# Substitutions in a minibinder against a heme exporter ATP-binding protein

The starting design is a 73-residue minibinder with five strands, directed at a heme exporter ATP-binding protein (cytochrome c-type biogenesis protein) from Enterobacteriaceae. Nothing here is measured: structures and outcomes alike are computed predictions.

Target: MRVTFSGKGSLASGTRQLPSKLLWIGHQPGIKTRLTALENLHFYHRDGDTAQCLEALAQAGLAGFEDIPVNQLSAGQQRRVALARLWLTRATLWILDEPFTAIDVNGVDRLTQRMAQHTEQGGIVILTTHQPLNVAESKIRRISLTQTRAA

Starting binder: GWRLTIDLKIDGNVLTITVTLRSDDSATSQTVRLPLAPPGGSARIIVITIKLDDDDDDEMRLYIWAAIAADDQ

Here is the predicted structure of the unmutated complex.
Amino acid sequence: MRVTFSGKGSLASGTRQLPSKLLWIGHQPGIKTRLTALENLHFYHRDGDTAQCLEALAQAGLAGFEDIPVNQLSAGQQRRVALARLWLTRATLWILDEPFTAIDVNGVDRLTQRMAQHTEQGGIVILTTHQPLNVAESKIRRISLTQTRAA
Amino acid sequence: GWRLTIDLKIDGNVLTITVTLRSDDSATSQTVRLPLAPPGGSARIIVITIKLDDDDDDEMRLYIWAAIAADDQ
């Protein structure tokens, strides 16, 4: 079975795009595989200094891999280069497709904390996952969406 | 198969999200309206559990996480 995820955004009535306010990290991370992990972050975040990029990579579990061309990294490591952008982005709206795949428990905790911080600062996070998010139940409202014939 | 479509609109301080799950012969949707709060508001999480296939019991979670005005939590 193939999953199709479609995002359509409007910032205001009559607005049809969110390019400067949106970060989308899908199954195709859009990274430049001939560049290093550090060079990728500088490419996407031109105003981030090197210390900020190094910290973002460390948060994504890539400490020590900063100067390795992305095409020499595992698929999971390549995805973590894309996820490191969460510590550098100025986007208000995040759309994250299965962000926890191939991430250890410490990495999941760091991602979850970054998402919580973003929402506390007025950001919006939309994410898909097959595993439960580790957050307080008091913050959760649950809704079920199940295939039914026209009821 | 199936298809999940998410439509987003922001009108004033209200985020409207429509989630539609389509299959060969059916469609179902839910609409969530979130009155967004300024920074420092209480964060709320809407979890939409999506049953992707009746035959496989395949489920996915869609999380919508934002600061919401008039939060009584």

Binder strand 4 pairs with the target backbone from K139 to L145, and strand 5 with target V125, L127 and T129. Binder W65 lies against a target helix at T112, M115, A116 and T119. Below, residues belong to the binder unless assigned to the target. Each candidate is built on the current lead, initially the starting design.

## L21K, R44L, I45K, D53Q

Given these substitutions, the binder is predicted to bind less well, so they are dropped. K21 gives up leucine's contacts with target L145 and Q147. L44 settles against target K139, while K45 keeps its backbone pairing but places a charge by nonpolar target V135 and I140, a possible cost. Q53 only grazes target K8.

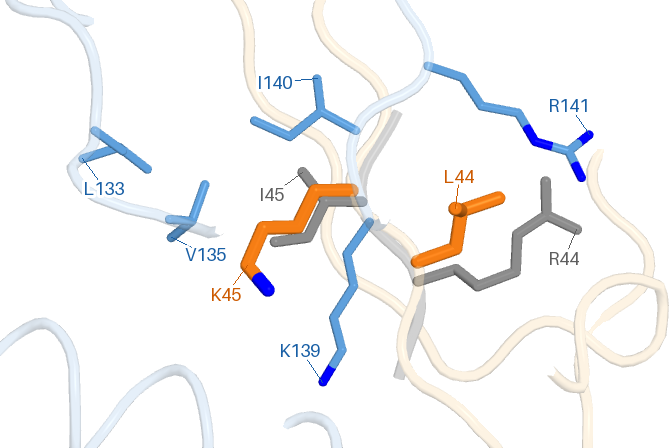
I45K and R44L near target V135, K139 and I140, with old side chains gray, new ones orange and target residues blue, as in all close-ups. Only one of the repeated predictions is pictured each time, with dashes for its possible hydrogen bonds; the text goes by what most predictions agree on, which may be fewer bonds.

## R44Y, E59Y, Y63M, A66M

This candidate is expected to bind less avidly than the current lead. M63 still lies on target L127, T129 and L133 but, lacking a hydroxyl, loses the hydrogen bond to the target L133 backbone. Y44 gains contact with target K139, and Y59 and M66 keep much the same neighbors. L15 and L36 both leave target I124, which may also matter.

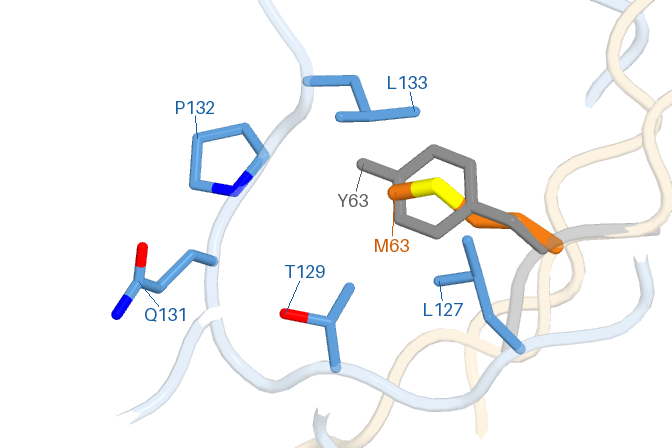
Y63M beside target L127, T129 and L133.

## I6E, L15I, G40E, A66I

Carrying these substitutions, the binder is predicted to be severely impaired, and no reliable pose emerges. Previously, I6 rested on target F5, L15 and A66 met target I124, and G40 bonded to the target E120 backbone. A carboxylate in I6's nonpolar surroundings is one plausible cause.

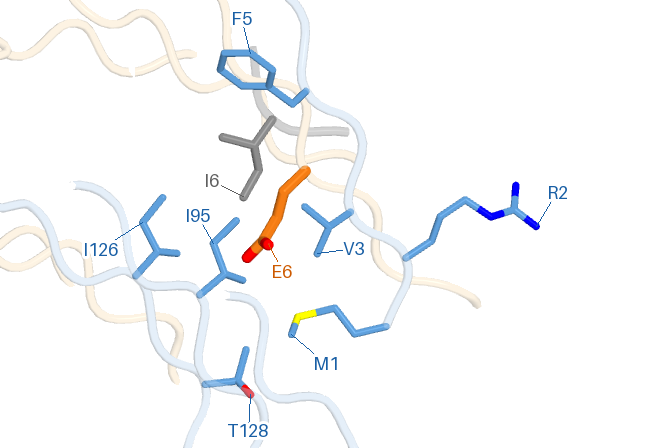
I6E near target V3, F5 and I126.

## L21F, G40I

The predicted binding outcome is a loss. F21 touches target Q147 but loses its hydrogen bond there and its contact with target L145. I40 forfeits the backbone bond to target E120, perhaps because the loop needs glycine's flexibility. The pose shifts, pulling R3 from target T4 and L8 from target I126.

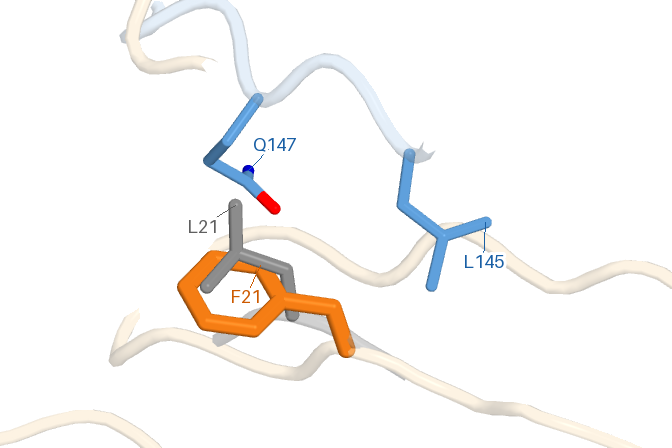
L21F beside target L145 and Q147.

## I45V, V47E

With this pair, the binder is predicted to bind better, and it becomes the current lead. E47 trades valine's contact with target I140 for a salt bridge to target R142, while V45 now meets target I140 as well as V135. Both retain their backbone pairing. The complementary charge is the likeliest benefit, although neither substitution is tested alone.

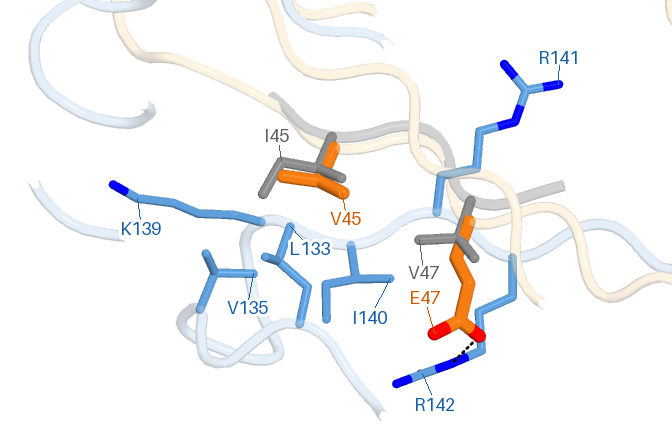
I45V and V47E near target V135, I140 and R142.

## E47R, Y63K

This candidate is expected to bind far less avidly than the current lead. R47 replaces the salt bridge with a positive charge close to target R142, presumably a repulsion. K63 exchanges tyrosine's bond to the target L133 backbone for one to target Q131 and loses contact with target P132. W65 also loses its hydrogen bond to target T119.

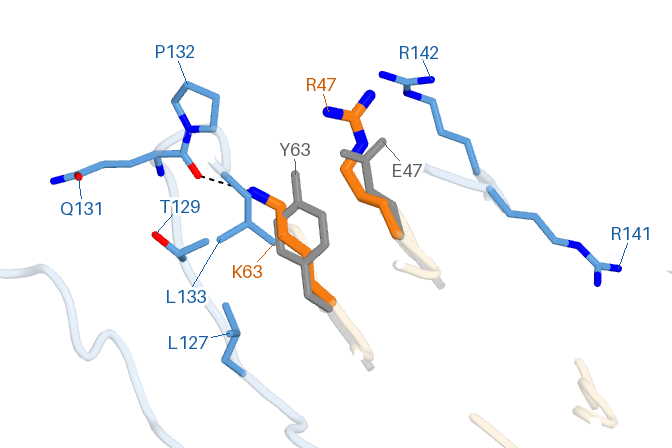
Y63K and E47R near target Q131, L133 and R142.

## E59S, R61N

Carrying these substitutions, the binder is essentially unchanged in predicted binding, and the current lead stays. S59, like the glutamate, only brushes target H130. N61 loses contact with target P132 but keeps the backbone bond to target T129, suggesting that the main chain matters most here.

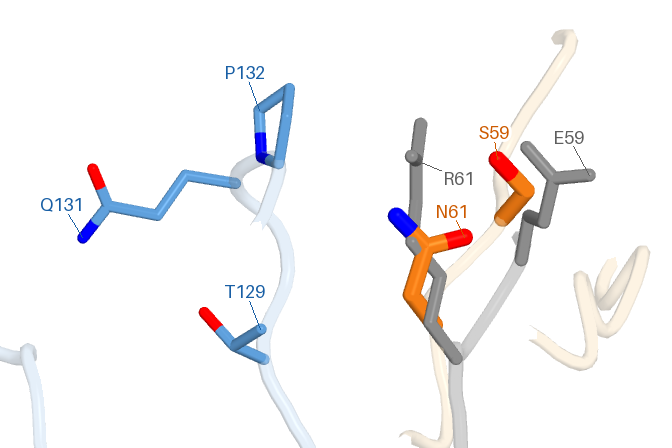
R61N and E59S near target T129, Q131 and P132.

## A43W, T49W

Relative to the current lead, the computed result is a loss of binding. Where alanine made only glancing contacts, W43 meets target E120, V135 and K139 and hydrogen-bonds to the glutamate. W49 retains the backbone bonds to target I143 and L145. These contacts do not explain the loss.

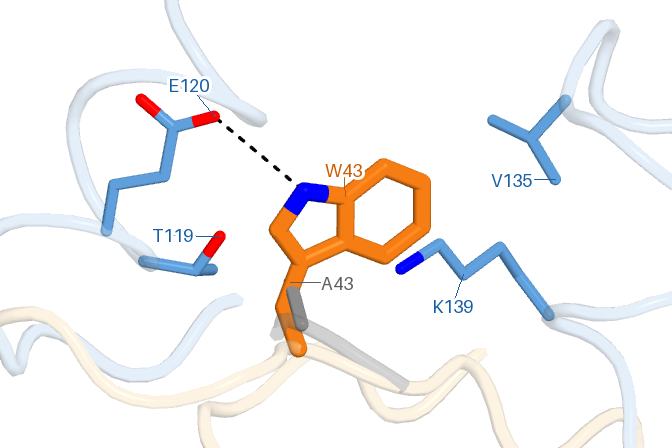
A43W among target T119, E120, V135 and K139.

## L21H, A27E

Given this pair, the binder is predicted to bind much as before, and neither substitution is kept. H21 leaves target Q147 and only skims target L145, while position 27 has no persistent contact either way. I50 regains contact with target L145, possibly compensating.

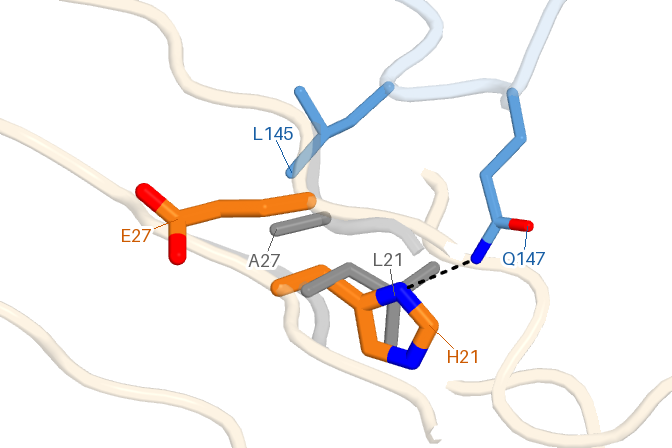
L21H and A27E near target L145 and Q147.

## I48V, D71S

This candidate is expected to bind about as avidly as the current lead, which is retained. V48 sits closer to target I143 and L145 than isoleucine did, but A66 loses target I124, so the changes may cancel. Position 71 stays off the interface.

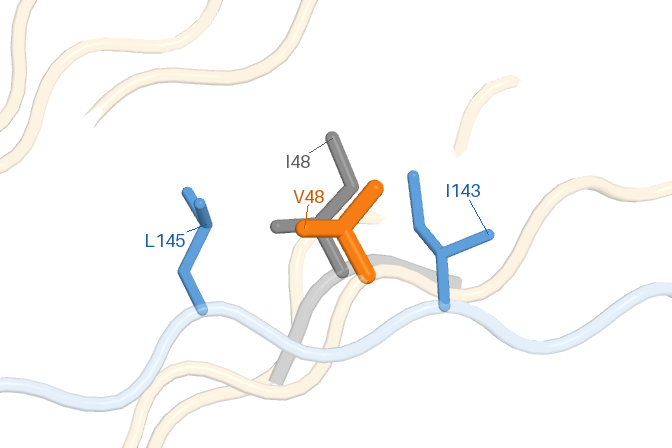
I48V beside target I143 and L145.

## W2Q, T5K, G40K, L62M

Carrying these substitutions, the binder is impaired in predicted binding. Q2 and K5 make only marginal contacts, and M62 rests more fully than leucine on target I126 and T128. K40, like I40 earlier, loses the backbone bond to target E120, which may outweigh that added packing.

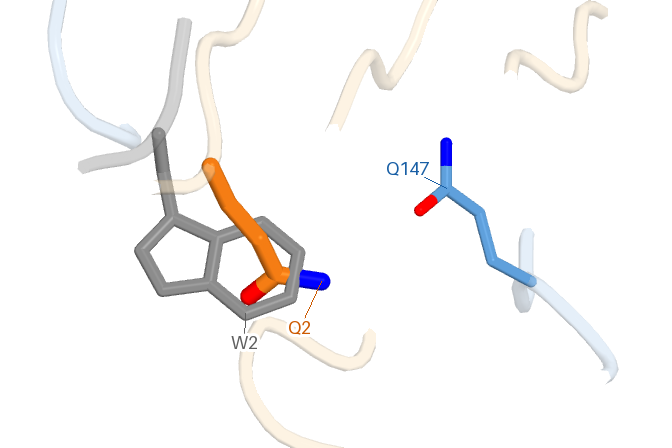
W2Q near target Q147.

## I6L, G41S

The predicted outcome is a gain in binding, making this the current lead. In the preceding lead, I6 only grazes target V3, F5 and I126, whereas L6 lies against target F5 and forms a backbone bond with target V3. Leucine's branch point, farther from the main chain, may let strand 1 seat better. Position 41 has no persistent contact either way, though an indirect effect is possible.

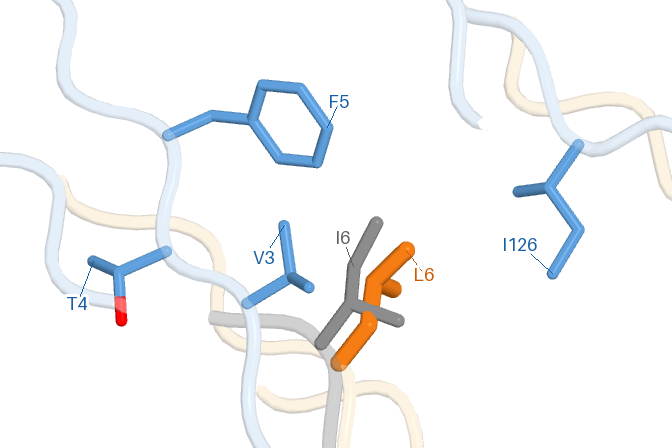
I6L near target V3, F5 and I126.

## L4H, L8V, R61T, I64Y

Given these substitutions, the binder is predicted to bind much worse. The pose shifts: H4 pairs with target R2 instead of F5, and V8 moves from target M1 and I126 to target F5 and I95. T61 loses the backbone bond to target T129, while Y64 gains contact with target I124 and I126. Disturbed strand pairing may underlie the loss.

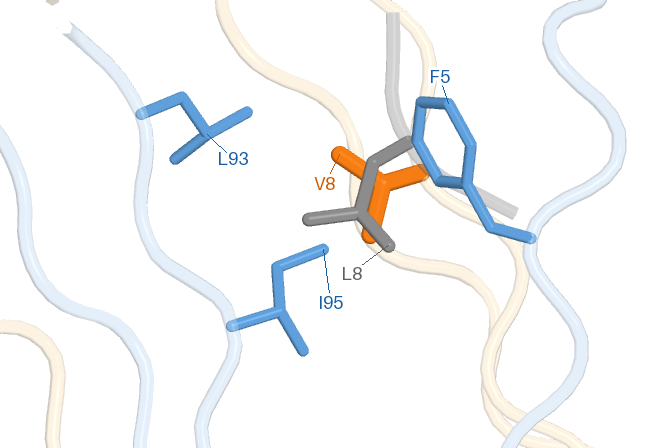
L8V near target F5, L93 and I95, with the old binder laid onto the new pose.

## L36F, P39Q

This candidate is expected to bind much less avidly than the current lead. F36 meets target I124 more fully than leucine, but Q39 loses proline's contact with target G122, and G40 loses its bond to target E120. Proline's rigidity may be what holds this loop against the target.

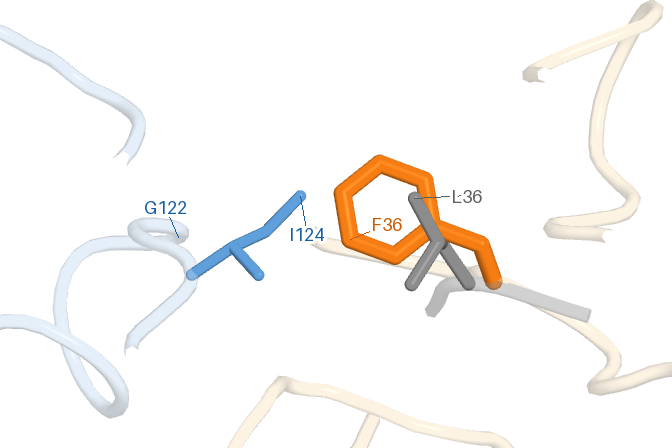
L36F beside target G122 and I124.

## L15F, A27I, T49P, D72A

Carrying these substitutions, the binder is improved in predicted binding and becomes the current lead. The larger F15 extends from target I124 to target L93 and I126, a nonpolar patch suited to an aromatic ring. P49, which has no amide hydrogen, gives up strand 4's bonds to target I143 and L145. Strand 3 instead engages the target's tail, with backbone bonds from I27 to target T148 and from S29 to target T146. A72 makes no persistent contact. Credit cannot be divided among the four.

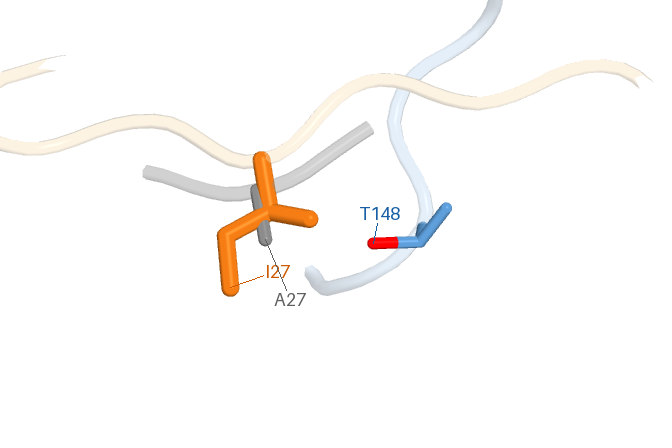
A27I beside target T148.

## L62R, Y63F

The predicted binding outcome is a large loss, with no dependable pose. R62 introduces a charge where leucine lightly touched target I126, L127 and T128, and F63 lacks the hydroxyl that can bond to the target L133 backbone. Either could be responsible.

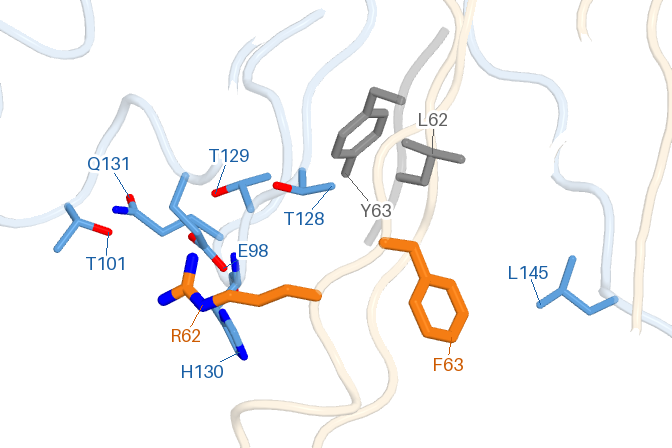
Y63F and L62R near target T128, T129 and H130, with the variant laid onto the earlier design's pose.

## The final design and what the predictions favor

The best design carries I6L, L15F, A27I, G41S, I45V, V47E, T49P and D72A. It has a confidently modelled interface and is predicted to bind far better than the start.

Final binder: GWRLTLDLKIDGNVFTITVTLRSDDSITSQTVRLPLAPPGSSARVIEIPIKLDDDDDDEMRLYIWAAIAADAQ

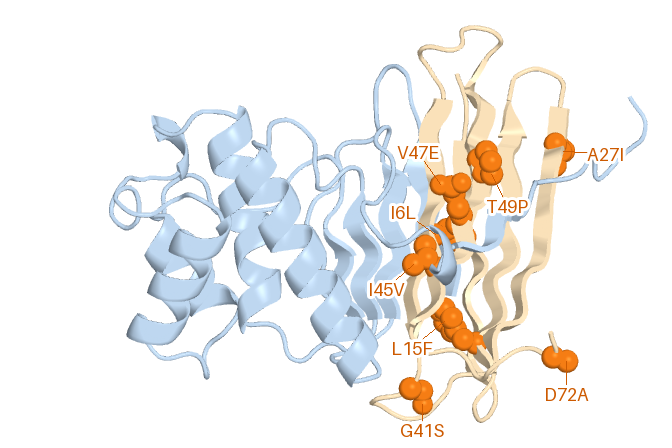
The final complex, with the target pale blue, the binder pale orange and side chains that differ from the start as orange spheres.

The predictions favor backbone pairing along several target strands, supported by nonpolar side chains: leucines at 4, 6 and 8 over target M1, F5 and I126, phenylalanine at 15 over target L93, I124 and I126, and valine at 45 by target I140. Position 47 suits an acid facing target R142, and strand 3 can pair with the target's tail. Tyrosine at 63 offers both packing and a hydrogen bond to target L133. W65 stays against the target helix in the final design, though it is never varied.

Positions 21, 48, 59, 61 and 71 tolerate some change. The predictions argue against a positive charge at 47, charges at 6, 45 or 62, and replacing P39, G40 or Y63, although each warning rests on candidates with several substitutions. Added bulk, as at 43 and 49, can bring new contacts without improving predicted binding.